Reshaping a minibinder's interface with peptidyl-tRNA hydrolase

The target is peptidyl-tRNA hydrolase, an enzyme that frees tRNA from unfinished peptides. The site considered here lies along one of its helices and takes in nearby loops and strands. An 82-residue minibinder meets it with its second and fourth helices.

Target sequence: MKQAIVARADIGMGEGKLAAQVAHASLSAYEDTDSRTRKRWKGEGQKKVVLKANGESKLFELASKAEHEGIPHAIIRDAGHTQLEPGTVTALAIGPGDDDIIDRVTGDLSLY

Starting binder: MSKYEFPPDATPEEIAEVVKALFEEYGTEGFMIAADLVIDAAEKGGLDAEALKKTLEEELPDYEDAIEFFKEFLDALAAEHS

Here is the predicted structure of the unmutated complex.
Amino acid sequence: MKQAIVARADIGMGEGKLAAQVAHASLSAYEDTDSRTRKRWKGEGQKKVVLKANGESKLFELASKAEHEGIPHAIIRDAGHTQLEPGTVTALAIGPGDDDIIDRVTGDLSLY
Amino acid sequence: MSKYEFPPDATPEEIAEVVKALFEEYGTEGFMIAADLVIDAAEKGGLDAEALKKTLEEELPDYEDAIEFFKEFLDALAAEHS
């Protein structure tokens, strides 16, 4: 099983900010996950894949797919402490969940 | 507006106390505030990421999961500024 984190590649986040957004997204989706799935994922090593996407529309499209599949997910927005507009969507975490279910949502997105 | 600021010479213990206060007050929603403060400390050259991780592990048992993810962020940040 795995968790997929989709980060915006088109908005020029610095590496530290990117790392913070990814980690926060991962935590937020994890906290929406049932305890049995949490324990399985942690017991298997907490596999994460970080993918890239351009534009916030892609993140909302993927979030809608996750919702239709009943998969825990979380959208992360920047609080406005950067040159980004306040509320800028920066990352989406999907899962954790079974690989096939996560792959149905993420499709062929490139690794970061 | 920013009651969560560090002096330039903040120790790992002082930074950890502010991070703890943020998690206790806001729960996991405090993550990005804490992260932004730590990024600022790292840019000023004052961050001992290993000491901060150790202090957070010892002090925040009620937020073990959130601290686990925050430590992943600290590892990535330390690699960037090494």

Both the structures and the effect of each sequence change are computational predictions, not measurements. Each variant is made from the baseline, meaning the best design so far, and is compared with it. The first baseline is the starting binder.

F31M is predicted to be severely damaging. In the baseline, F31 projects from binder helix 2 onto target A20, A23, H24 and L27, whereas with methionine the binder cannot be placed reliably. A flexible chain, although hydrophobic, probably fits this patch less well than a broad, rigid ring.

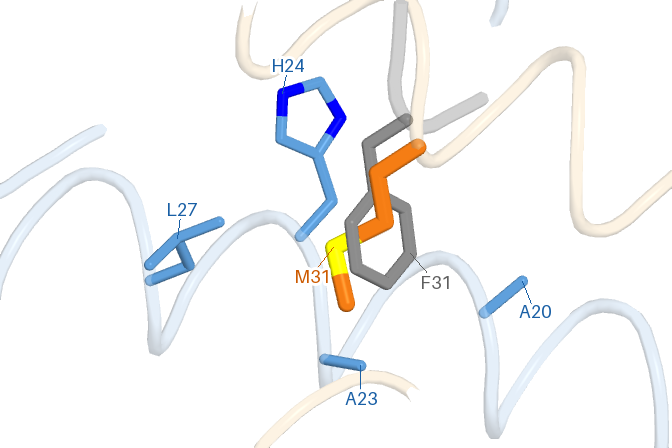
F31M is shown with the old side chain in gray, the new one in orange, and target A20, A23, H24 and L27 in blue. These views use one predicted model apiece and draw its polar contacts as dashes; only those that persist from model to model count as bonds in the text.

D65E, on helix 4, is predicted to be tolerated, with no clear gain or loss. Both acids lie against target Y30 and hydrogen-bond to it, but the longer glutamate pairs with target R38 instead of K42. Binder E68 also loses its hydrogen bond to target Q46. One salt bridge seems to substitute for the other, and the baseline keeps D65.

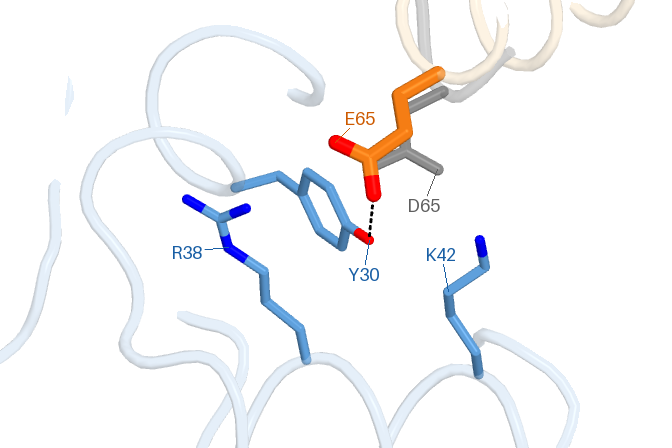
D65E is shown with target Y30, R38 and K42.

For E68Q, one turn further along, the prediction is neutral. Glutamine retains the hydrogen bond to target Q46 but has no charge to pair with target K42, and binder T28 loses touch with target E31. The missing salt bridge appears dispensable, perhaps because binder D65 also serves K42. The edit is not kept.

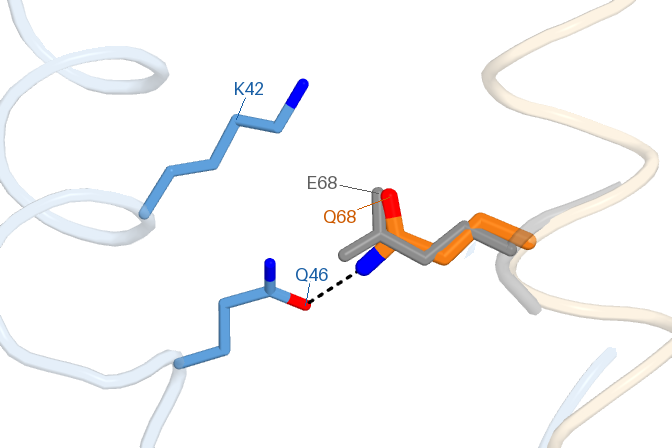
E68Q is shown beside target K42 and Q46.

F31L comes out as heavily damaging in the prediction. No dependable complex emerges once the ring that covered target A20, A23, H24 and L27 is gone. Leucine is nonpolar and well suited to helices, so the result suggests that shape matters here beyond hydrophobicity.

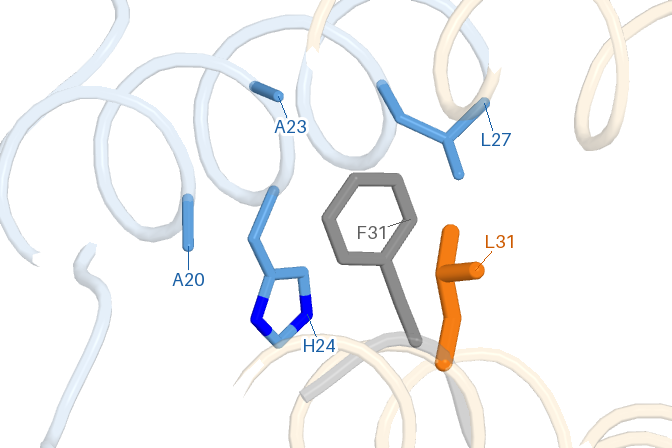
F31L is shown against target A20, A23, H24 and L27.

D36F + A76L is predicted to be damaging. On helix 2, F36 trades a salt bridge with target K17 for packing against K17, H81 and T82. On helix 4, L76 settles against target A19, which alanine only grazed, and binder I39 gains contact with target K17. The added packing may not repay the lost charge pair, though the two edits cannot be judged separately.

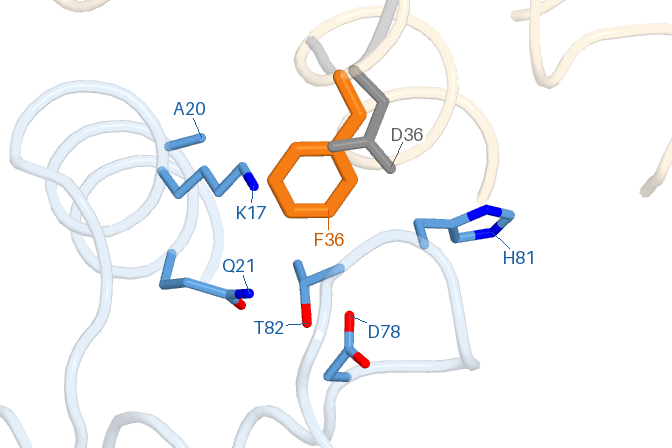
D36F is shown with nearby target residues, including K17, H81 and T82.

E80D is predicted to be tolerated, leaving the design about level with the baseline. Near the end of helix 4, either acid rests against target E15, close to a like charge. The shorter aspartate gives up a hydrogen bond to the backbone of target G16, and binder T28 parts from target E31. Neither contact seems decisive, and E80 stays.

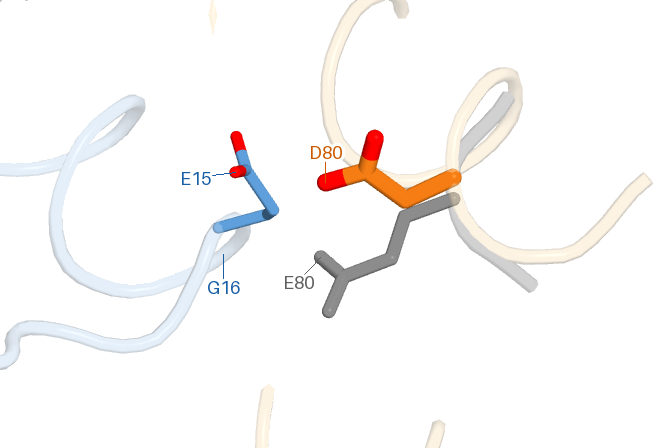
E80D is shown next to target E15 and G16.

With F31Y + I39T, the predicted damage is large. Tyrosine adds a hydroxyl to the ring facing the target helix, while threonine puts a smaller, more polar group where binder I39 met target G16. Either change to helix 2 could be responsible, and the modelled complex is too uncertain to show new contacts.

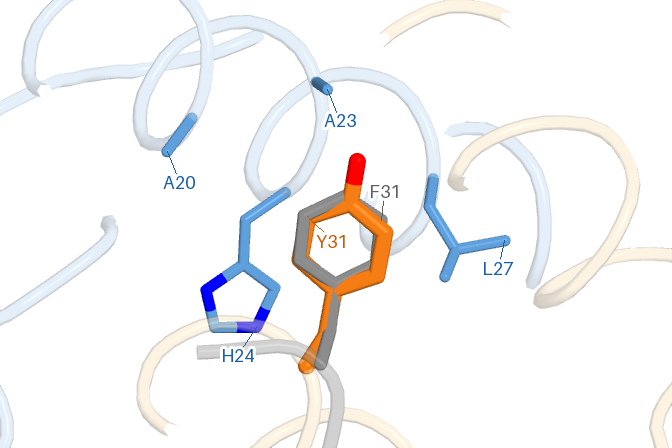
F31Y is shown with target A20, A23, H24 and L27.

D65M is predicted to be damaging. Methionine touches target Y30 and K42 but makes neither the hydrogen bond nor the salt bridge of aspartate, and binder E68 loses its own bridge to K42. Since glutamate is tolerated here, this position probably needs an acid's polar interactions as well as its packing.

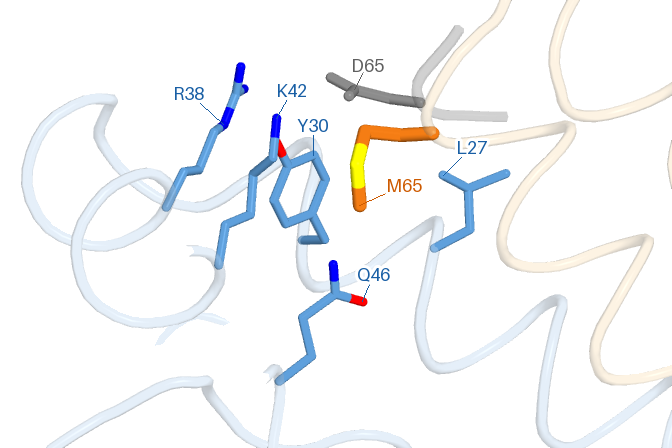
D65M is shown among target residues including Y30, R38 and K42.

F31N is strongly damaging by prediction. A small polar amide replaces the ring that spanned target A20, A23, H24 and L27, and the binder has no well-defined position. Like methionine and leucine, asparagine presumably cannot reproduce phenylalanine's flat nonpolar face.

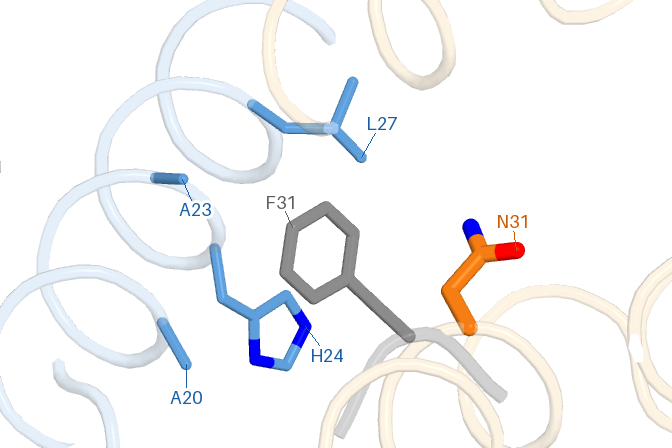
F31N, laid onto the earlier design's pose, is shown with target A20, A23, H24 and L27.

F31Q + F69I is predicted to be severely damaging. It removes both the helix 2 ring and a helix 4 ring that rested on target S26, L27, Y30 and W41, leaving no trustworthy arrangement to inspect. The earlier single edits make F31Q a plausible cause, so little can be concluded about F69I.

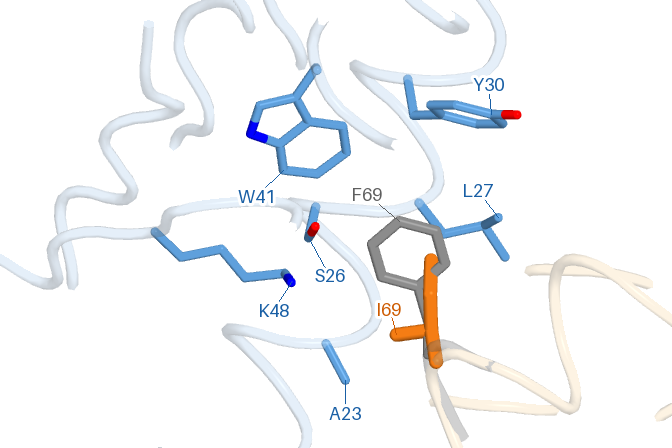
F69I is shown with target residues including S26, L27, Y30 and W41.

A66Y + E72W is predicted to be advantageous, and both helix 4 edits enter the baseline. Y66 lies against target L27, which alanine scarcely reached. W72 gives up a salt bridge with target K48 and instead spreads over V22, A23, K48 and V50, while binder T28 loses contact with target E31. Covering more nonpolar surface may explain the gain, but neither edit can take the credit alone.

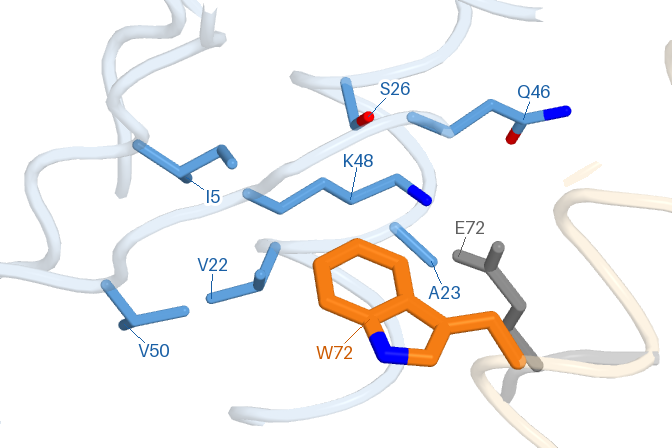
E72W is shown with target residues including V22, A23, K48 and V50.

F69E also proves advantageous in the prediction and is carried forward. Phenylalanine contacted target S26, L27, Y30, W41 and K48, whereas glutamate lies along A23 and L27 and forms a salt bridge with K48. That lysine lost its partner when binder E72 was replaced, so supplying another may be what helps. Elsewhere, binder D36 and Y66 gain hydrogen bonds to target T82 and E31 respectively, and binder I39 shifts from target G16 to K17. Binder E68 loses its bridge to target K42, and binder W72 leaves K48.

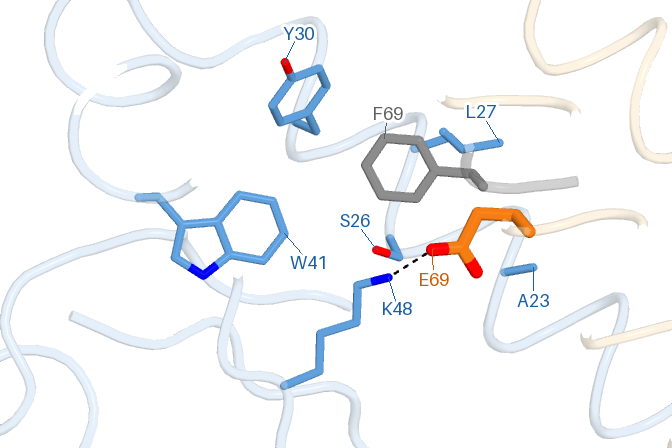
F69E is shown with target A23, S26, L27, Y30, W41 and K48.

T28S + L77Y is predicted to be very damaging. On helix 2, serine keeps the backbone hydrogen bond to target H24 but loses threonine's contact with target L27. On helix 4, tyrosine touches target G16, as leucine did. Binder D36 also moves off target T82, and new contacts, including a salt bridge from binder E64 to target K42, evidently do not compensate. This pair alone cannot show which edit is at fault.

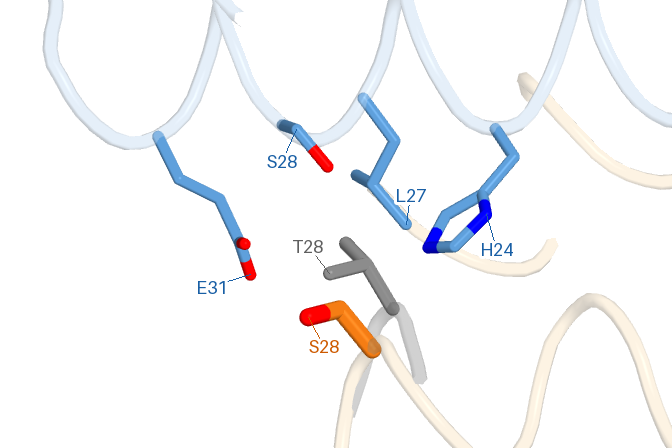
Binder edit T28S is shown with target H24, L27, S28 and E31.

For D36I + L77R, the prediction is again one of severe damage. Isoleucine cannot supply D36's salt bridge to target K17 or its hydrogen bond to target T82, and arginine brings a charge to where L77 met target G16. Both are plausible costs, but the binder's placement is too doubtful to distinguish them.

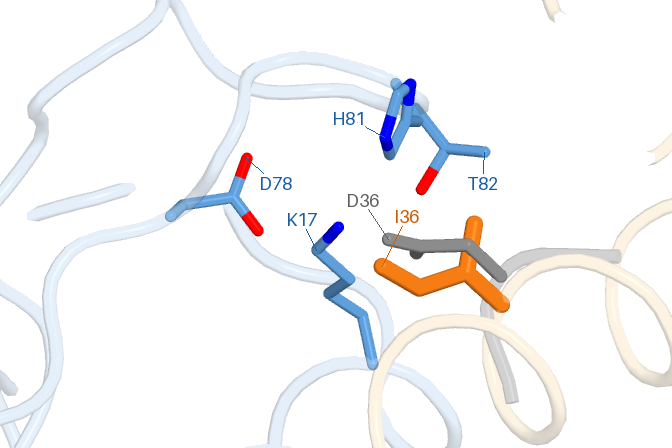
D36I, laid onto the earlier design's pose, is shown with target K17, D78, H81 and T82.

T28S alone is predicted to be strongly damaging, so it could account for the result of T28S + L77Y. Serine retains the backbone hydrogen bond to target H24 and adds a hydrogen bond to target E31, but again loses target L27. Among other shifts, binder F73 and L77 leave target G16, and binder D36 leaves target H81. Threonine's extra methyl group may help seat the whole binder in a way that a new hydrogen bond cannot.

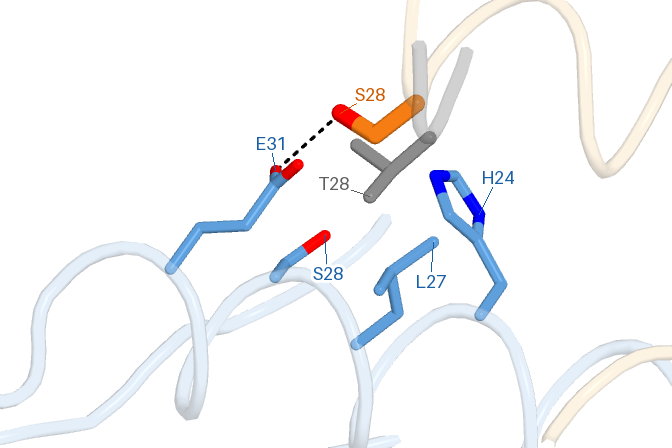
Target H24, L27, S28 and E31 are shown around binder edit T28S.

D65P + L77K is predicted to be highly damaging, and yields no reliable complex. Proline removes the acid that engaged target Y30 and K42 and may distort helix 4, while lysine places a charge where leucine met target G16. Their separate effects are unknown, and the baseline stands.

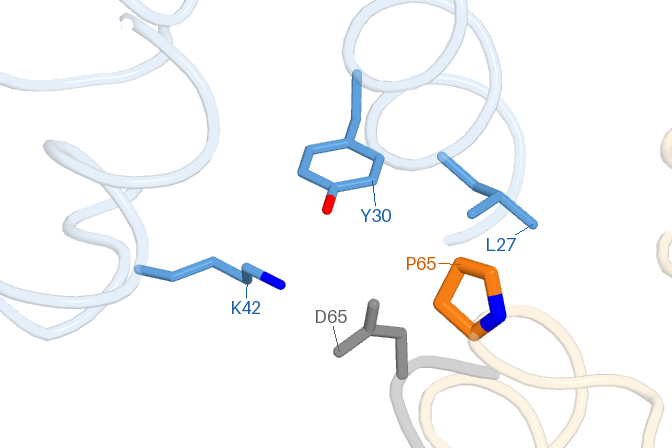
D65P is shown with target L27, Y30 and K42.

M32S + W72L is predicted to be advantageous and becomes the baseline. On helix 2, methionine lay across target K17, A20, Q21 and H24, whereas serine stays against H24 and hydrogen-bonds to both Q21 and H24. Binder W72 had been resting on target A19 and V22, and leucine only brushes K48. Binder E68 regains its bridge to target K42, while binder D36 loses its hydrogen bond to target T82 and binder E80 leaves target G14. The new polar contacts may outweigh the lost packing, although neither edit is tested alone.

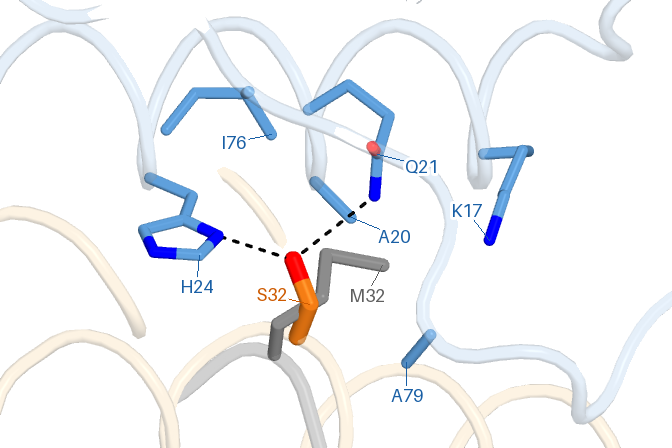
M32S is shown with target residues including K17, A20, Q21 and H24.

The best design overall carries M32S + A66Y + F69E + E72L relative to the start. It is predicted to be far better than the starting binder, and its interface is modelled with confidence.

Final binder: MSKYEFPPDATPEEIAEVVKALFEEYGTEGFSIAADLVIDAAEKGGLDAEALKKTLEEELPDYEDYIEEFKLFLDALAAEHS

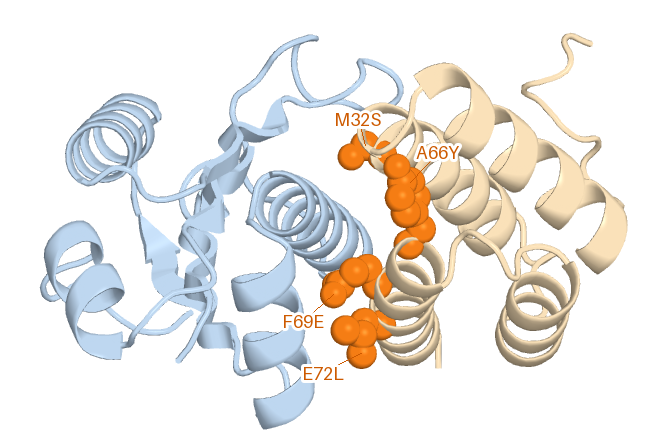
The final complex is shown with the target in pale blue, the binder in pale orange, and side chains that differ from the start as orange spheres.

Against this target, the predictions favor a precise fit from binder helix 2: phenylalanine at 31 against target A23, H24 and L27, and threonine at 28 against target L27. They also favor a design with a small hydrogen-bonding serine at 32, facing target Q21 and H24, and aspartate at 36, facing target K17, though the evidence for those two comes from paired edits.

On helix 4, they favor an acid at 65 for target Y30 and a neighbouring basic residue, and glutamate at 69 for target K48, at least once position 72 is no longer acidic. In the best design, binder Y66 covers target L27 and E31, and binder F73 and L77 lie over the small residues around target G16. Positions 68 and 80 accept conservative changes, and 72 need not be aromatic.

The predictions argue most clearly against losing the ring at 31, trimming 28 to serine, or making 65 nonpolar. More tentatively, because these changes come only in pairs, they disfavor a hydrophobic residue at 36, proline at 65 and a positive charge at 77.